Q: The target is the DUF7222 domain-containing protein from Terasakiella brassicae.

Target sequence: MTTATEQSRLITVLDDIIQNDPHSMKAHIAQIIMDHDAPENYLSNILNYGCVCGCVPEMIYYSDTHAFYDQYYYEIEELRQSFEEEIGCAIEVQYDLKNFFAWFAFEHTAYQIANEAELDF

Starting minibinder: MPDVRNLTEEQIEEIVEKALRIAKKKGAREARRAKRLVALVAFGAGLSLERKVEIYSRVAEELTKNTGSKYRVEVYEDGSVFIRR

This is the structural model for those sequences.
Amino acid sequence: MTTATEQSRLITVLDDIIQNDPHSMKAHIAQIIMDHDAPENYLSNILNYGCVCGCVPEMIYYSDTHAFYDQYYYEIEELRQSFEEEIGCAIEVQYDLKNFFAWFAFEHTAYQIANEAELDF
Amino acid sequence: MPDVRNLTEEQIEEIVEKALRIAKKKGAREARRAKRLVALVAFGAGLSLERKVEIYSRVAEELTKNTGSKYRVEVYEDGSVFIRR
């Protein structure tokens, strides 16, 4: 469970990310987490259930994930290529897979943030 | 390397079995990795909804057994399928 000190550490990490590179995908995701009523619970839900549990409304709805994918195309493409290497097969992104890779990028970034905040979910 | 859309049924099952082995391990990282592998195969290979649900259900059962939390498969109107705790 998250303590008051751990929540303060998370907010500090999120704020640092947003200030360092405000136009990045990571900063955008950090802002979404920070704006939530309970950021640490939100982050925990993302990491335990993935974006499929409805913890990221912008990522659940088809139009929102496509816009996110298009906005951060190059950053997400780097993650997709790494994923291709992990599984050993090529993946051609079509409309149906934009949701998957937007979700994957969000979850991967959330994991990075949790690590930086020293949160163990 | 082969395109995910051209995987044979044997290759698909190999990836599913990998996800099941990962799902037997404890930890949120392993659960996410297992879910990610089956989502890729199910959507990337263009499997039918019935086949997607079957594959996801196998992984959800393993995650439920190994974590003590109930994981279930949710199907949405747009054809999306997810594993949810």

A: Every structure and outcome here is a computed prediction that no experiment has confirmed.

Q: Is predicted binding lost with Leu40Ile/Phe43Ile in the binder?

A: No, it's gained, and this mutant becomes the parent. Both positions lie on the binder's second helix. Ile40 keeps leucine's contacts with target Phe83, Ile87, Ile91 and Phe100 and adds Phe101, while Ile43 rests against target Leu97, which Phe43 only grazes. Binder Leu37 also meets target Ile87, though binder Arg36 loses its salt bridge to target Glu86. The branched side chains may fit this hydrophobic patch more closely.

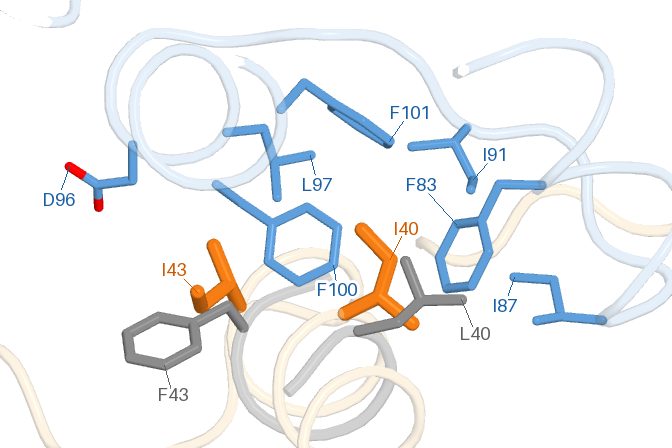
Leu40Ile/Phe43Ile near target Phe83, Leu97, Phe100 and Phe101, with old side chains gray, new ones orange and target residues blue. Dashes in these pictures mark polar contacts in a single prediction; a bond that most other predictions lack is treated as absent in the text.

Q: Is the binder expected to bind better with Asp3Ile/Ile40Trp?

A: No, far worse. In the parent, Asp3 in the opening loop sits near the like-charged target Glu92, and Ile40 occupies the hydrophobic patch. The mutant has no reliable placement on the target. Tryptophan may be too bulky, but its effect can't be separated from that of Asp3Ile.

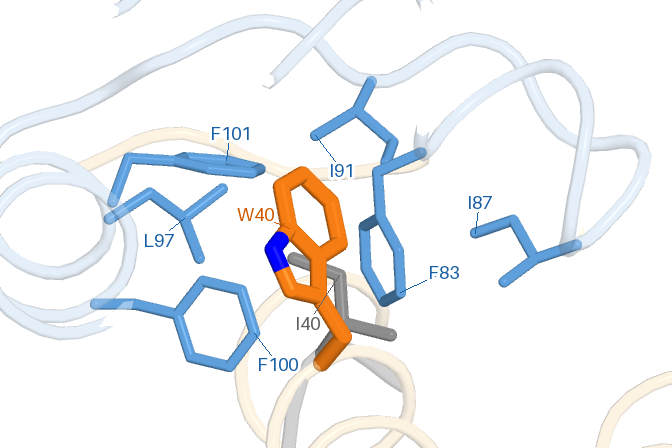
Ile40Trp laid onto the parent's pose, among target Phe83, Ile91, Phe100 and Phe101.

Q: I only have budget for mutants predicted to improve binding. Does Leu7Ala/Ile83Val qualify?

A: It doesn't; predicted binding goes down. Binder Leu7, in the opening loop, lies against target Cys89, and binder Ile83, on the second strand, brushes target Cys53. Both edits trim hydrophobic side chains and may loosen these contacts, though the mutant's binding geometry is uncertain.

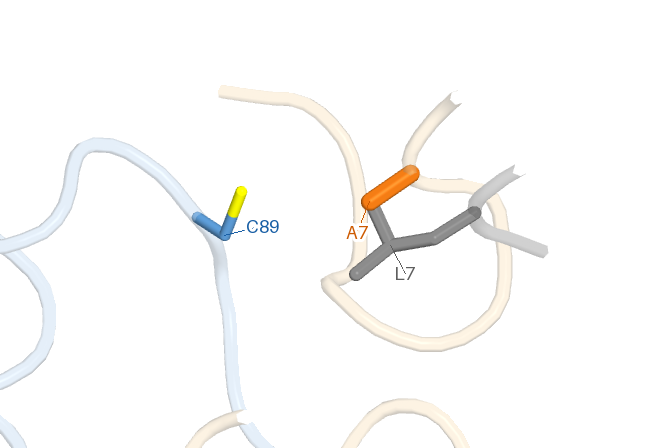
Leu7Ala beside target Cys89.

Q: Would Ala28Glu/Ile43Val be preferred over the parent for engaging the target?

A: No, the parent is predicted to bind better. On the second helix, Ala28 skims target Asn48, whereas Glu28 finds no steady partner. Val43 still reaches target Leu97, but binder Ile40 loses target Ile87, and binder Arg29 loses its hydrogen bond to target Tyr111. Either edit could be responsible.

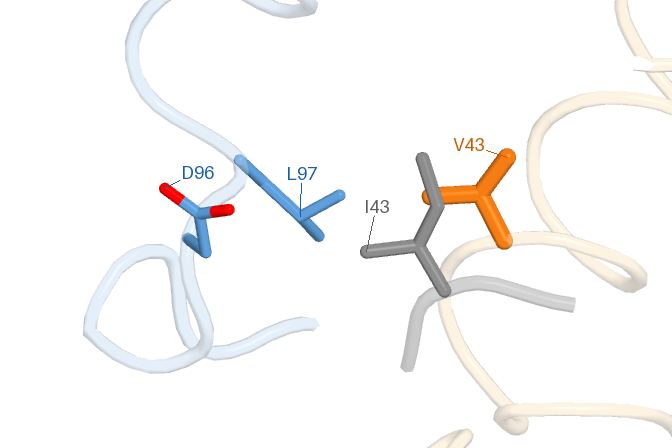
Ile43Val beside target Asp96 and Leu97.

Q: Would Arg29Glu/Ala45Val be expected to bind weaker than the parent, or stronger?

A: Much stronger, by prediction, so it becomes the parent. Both edits are on the second helix. Glu29 stays against target Tyr111 without arginine's hydrogen bond, and position 45 has no steady target contact before or after. Binder Arg85 gains a hydrogen bond to target Asn48. These changes don't readily explain so large a gain, and neither edit can be credited alone.

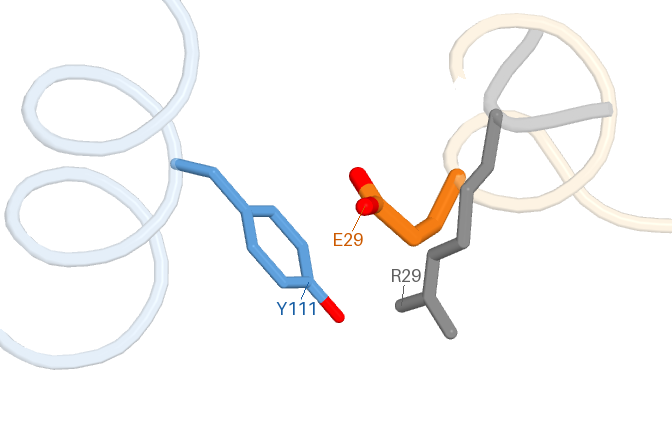
Arg29Glu beside target Tyr111.

Q: Pick the word for Arg5Pro's predicted binding: stronger or weaker?

A: Weaker, by a wide margin. Arg5, in the opening loop, makes only glancing contact with target Gln94, yet the mutant has no dependable bound arrangement. Proline restricts the backbone and removes an amide hydrogen, so it may distort the loop where it runs along the target.

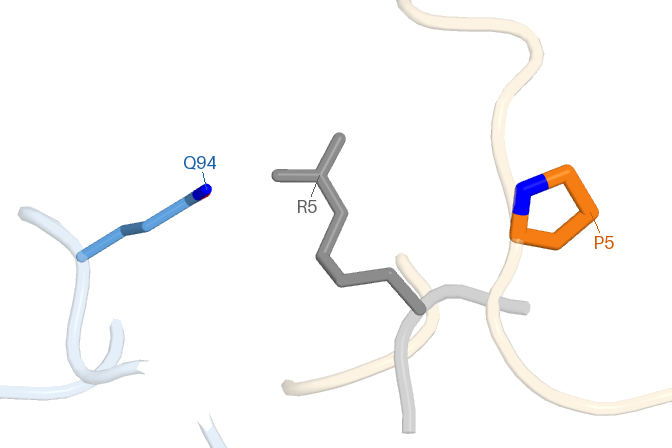
Arg5Pro laid onto the parent's pose, near target Gln94.

Q: Is modelled binding lost with Ala28Asn?

A: No, it's gained, and the edit is carried forward. Ala28 scarcely reaches Phe121, the last residue of the target sequence. Asn28 rests against it and hydrogen-bonds to its backbone, and binder Arg32 gains a bond to that backbone too. The small amide seems to help secure the target's tail.

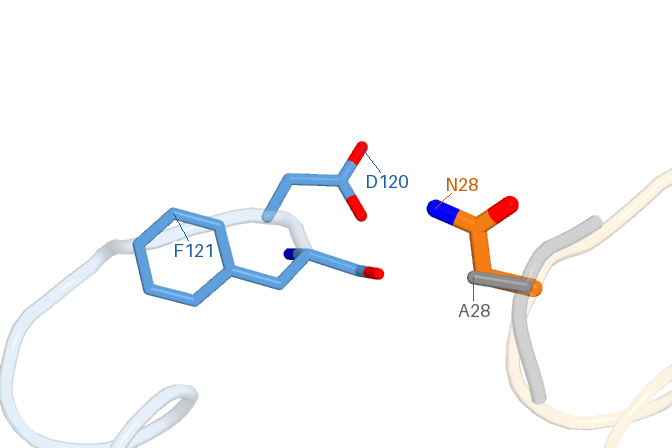
Ala28Asn beside target Asp120 and Phe121.

Q: Is the binder predicted to bind better with Lys18Met?

A: No, about the same, so the parent stays. Lys18, on the first helix, lies against target Glu86 and hydrogen-bonds to its backbone. Methionine only brushes target Glu86 and Ile87, and binder Arg84 loses its packing against target Tyr49. The lysine's bond therefore appears dispensable.

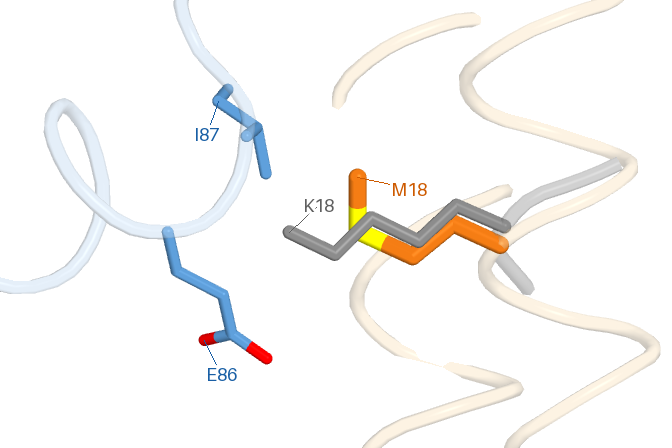
Lys18Met beside target Glu86 and Ile87.

Q: Does Asp3Ser/Ala39Pro qualify for a budget reserved for predicted gains?

A: It doesn't; predicted binding falls sharply. In the parent, Asp3 is near target Glu92, and Ala39 sits against target Cys53. The mutant can't be placed with confidence. Proline probably disrupts the second helix right beside Ile40, although Asp3Ser may contribute.

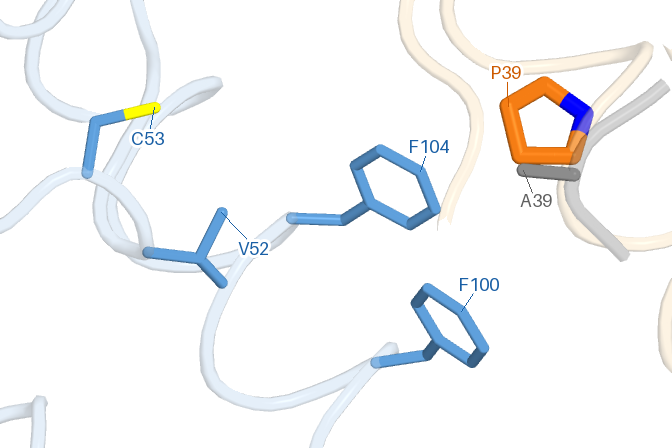
Ala39Pro near target Val52, Cys53, Phe100 and Phe104.

Q: Would Ile40Val/Val81Phe be preferred over the parent?

A: No, the parent binds better in the predictions. Val40 keeps target Phe83 and Phe100 but loses Ile91 and Phe101. On the second strand, Val81 grazes target Cys53 and Gly54, while Phe81 makes no lasting contact. Binder Ile43 picks up target Asp96 and Phe100. Valine may underfill the hydrophobic patch, though the two edits aren't separated.

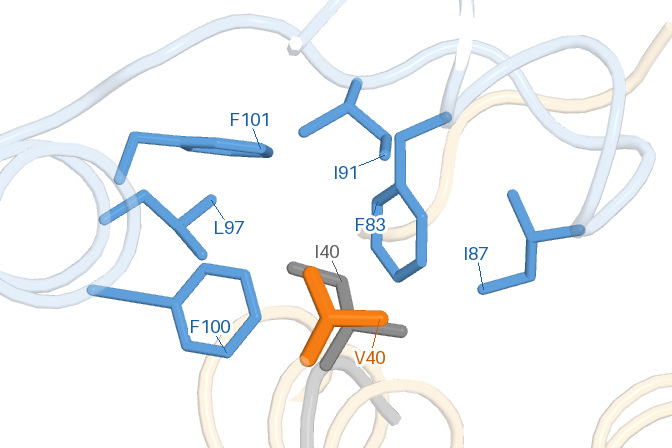
Ile40Val among target Phe83, Ile91, Phe100 and Phe101.

Q: Would modelled binding be weaker or stronger with Ala39Phe/Ser80Trp?

A: Far weaker, most likely. Phe39 trades alanine's contact with target Cys53 for Val52, Phe100 and Trp103. On the second strand, Trp80 also meets target Trp103, giving up serine's contacts with target Gly54 and Cys55. Despite some new packing elsewhere, binder Arg32 loses its bond to target Phe121. Two large rings may hold the binder away from the target's cysteine-bearing loop.

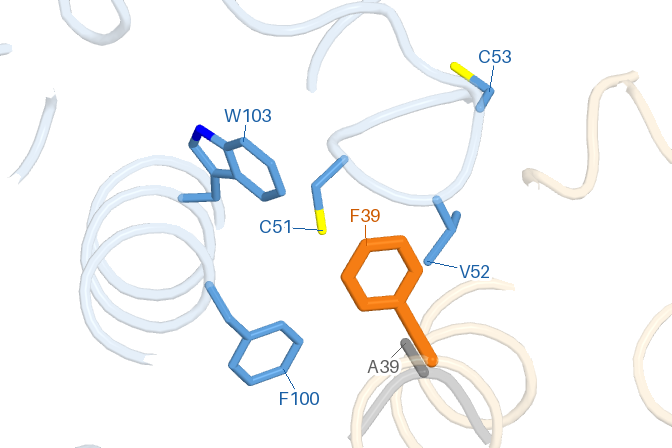
Ala39Phe near target Val52, Cys53, Phe100 and Trp103.

Q: Is predicted binding lost with Arg36Trp/Ile43Glu?

A: Yes, it declines steeply. Arg36, on the second helix, lies along target Val52, Phe83 and Phe104 and forms a salt bridge with Glu107. Trp36 keeps the two phenylalanines and adds target His108 and Tyr111, but cannot make the bridge. Glu43 meets target Phe100 instead of Leu97, the binder shifts, and its Ile40 loses target Ile91. Both the lost charge pair and a carboxylate on a hydrophobic surface are plausible costs.

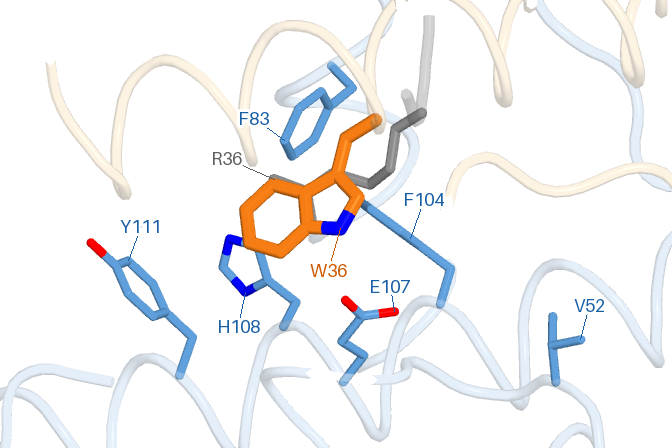
Arg36Trp near target Phe83, Phe104, Glu107, His108 and Tyr111.

Q: Is the binder expected to bind better with Arg32Leu/Arg36Glu?

A: No, worse. Arg32, on the second helix, hydrogen-bonds to the backbones of target Leu47 and Phe121. Leucine's side chain can't, and lies against target Glu107, His108 and Tyr111 instead. Glu36 gains a hydrogen bond to target His108 but puts negative charge beside Glu107. Binder Asn28 also loses its bond to target Phe121. Lost backbone bonds and repulsion may both matter.

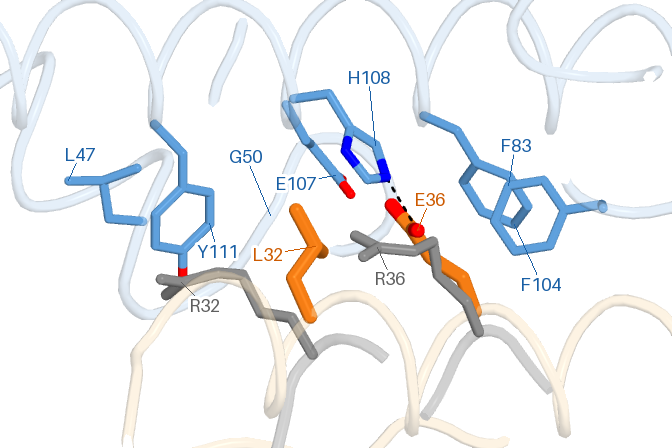
Arg32Leu/Arg36Glu near target Leu47, Glu107, His108 and Tyr111.

Q: If I can only pay for predicted improvements, does Ile43Phe qualify?

A: It doesn't; computed binding goes down. Restoring the starting phenylalanine keeps contact with target Leu97 and adds Gly54 and Asp96, so touching more residues is not enough. This single edit isolates a preference for isoleucine here, perhaps because its compact shape fits better against target Leu97.

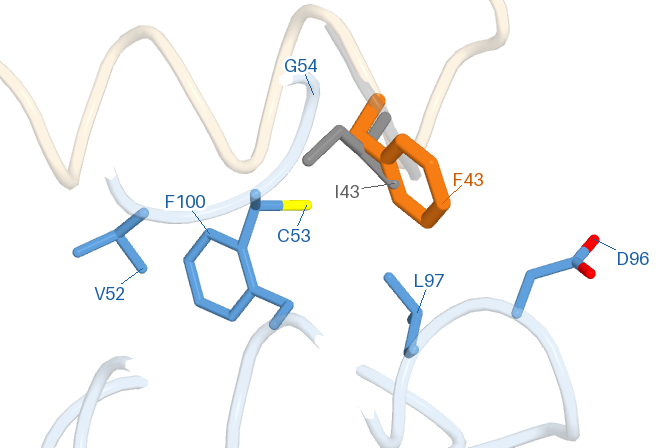
Ile43Phe near target Gly54, Asp96 and Leu97.

Q: Would Glu29Ile/Arg33Asn be preferred over the parent?

A: No, the parent is predicted to bind far better. From its second helix, Glu29 leans on target Tyr111 and Arg33 forms a salt bridge with target Glu86. No trustworthy pose emerges for the mutant. Short, neutral asparagine can't replace that bridge, which may explain part of the loss, but Glu29Ile could matter too.

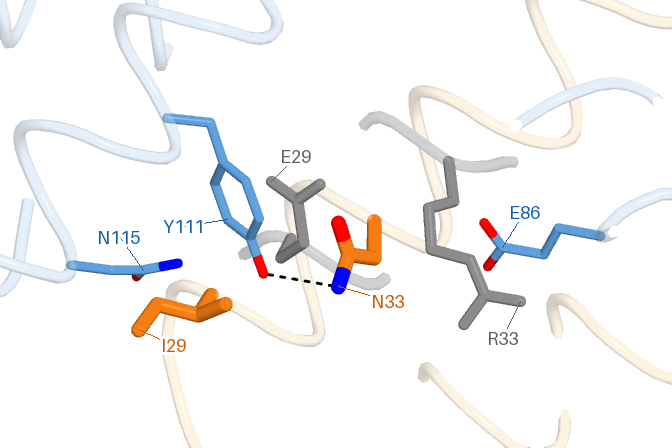
Glu29Ile/Arg33Asn near target Glu86, Tyr111 and Asn115.

Q: Would Ile40Tyr be expected to bind weaker than the parent, or stronger?

A: Much weaker, the prediction says. Tyr40 retains target Phe83, Ile91, Phe100 and Phe101, adds Ile87 and hydrogen-bonds to Glu84, so the contacts alone don't explain the drop. A large ring with a polar tip may sit poorly in a site suited to isoleucine, which would also fit the tryptophan mutant.

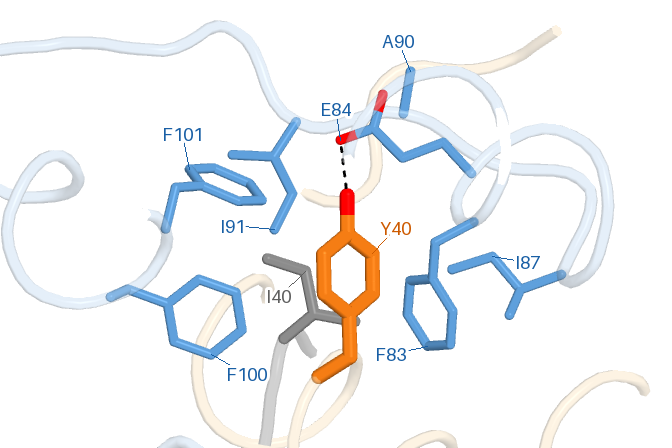
Ile40Tyr among target Phe83, Glu84, Ile87, Ile91 and Phe101.

Q: Which word fits Arg84Met's predicted binding: stronger or weaker?

A: Neither; about equal, and the parent stays. Binder Arg84, on the second strand, lies against target Tyr49 and hydrogen-bonds to it. Methionine touches target Cys53 instead. Either the new contact offsets the loss or the position contributes little.

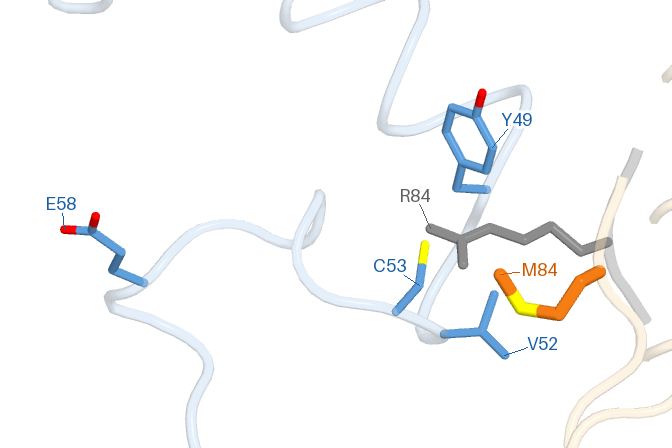
Arg84Met near target Tyr49 and Cys53.

Q: Is computed binding lost with Ala39Val?

A: No, it's preserved, though the edit isn't carried forward. Valine keeps alanine's contact with target Cys53 and adds Val52 and Phe100, while binder Met1 loses target Ala90. There seems to be room for a slightly larger side chain, with no net benefit.

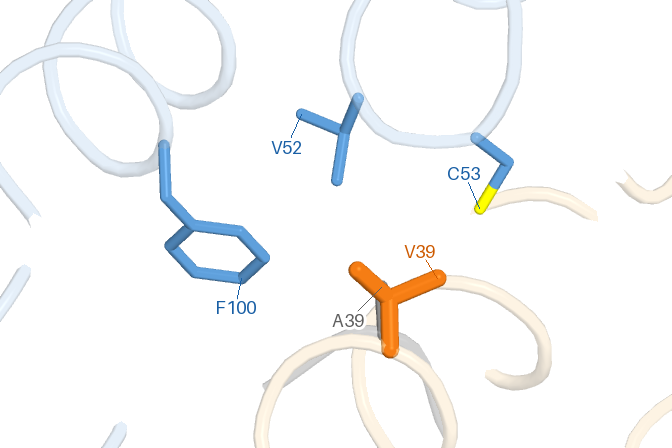
Ala39Val beside target Val52, Cys53 and Phe100.

Q: Is the binder predicted to bind better with Arg84Trp?

A: No, about the same, so the parent is unchanged. Tryptophan stays against target Tyr49, loses arginine's hydrogen bond to it and adds target Cys53. As with methionine, this suggests the position needs neither the charge nor that bond.

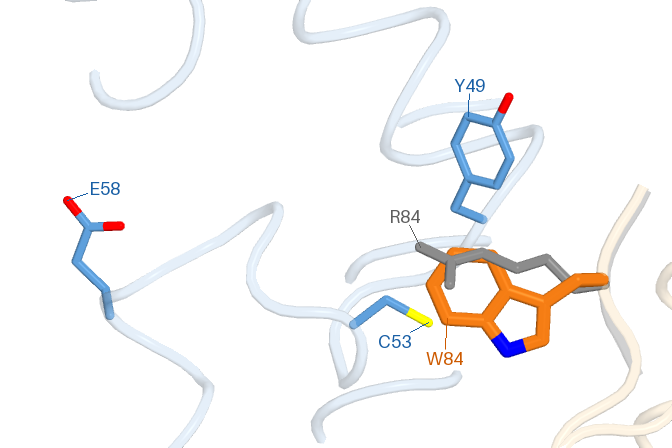
Arg84Trp near target Tyr49, Cys53 and Glu58.

Q: Which design is best overall?

A: The one carrying Ala28Asn/Arg29Glu/Leu40Ile/Phe43Ile/Ala45Val, which is predicted to bind far better than the starting design.

Its sequence: MPDVRNLTEEQIEEIVEKALRIAKKKGNEEARRAKRLVAIVAIGVGLSLERKVEIYSRVAEELTKNTGSKYRVEVYEDGSVFIRR

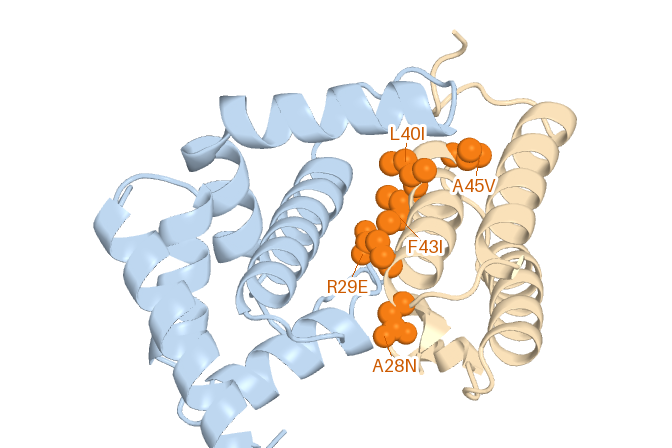
The final complex, with the target pale blue, the binder pale orange and side chains that differ from the start as orange spheres.

Q: What does this target want from a binder?

A: The predictions favor an interface carried by the binder's second helix, with medium-sized, branched hydrophobic side chains at its center: Ile40 against target Phe83, Ile91, Phe100 and Phe101, and Ile43 against target Leu97. Aromatic replacements fare worse at both, as do paired edits that include valine at either.

Earlier along that helix, they favor polar partners: Asn28 and Arg32 bonding to the target's backbone, and Arg33 and Arg36 pairing with target Glu86 and Glu107, though the evidence for the arginines comes from paired edits. Binder Glu29 and Val45 are favored together, for unclear reasons. Binder positions 18 and 84 tolerate the replacements tried, and position 39 accepts alanine or valine.

The predictions argue against proline at binder position 5 and, less certainly because other edits come with them, against proline or a large ring at 39 and negative charge at 36 or 43.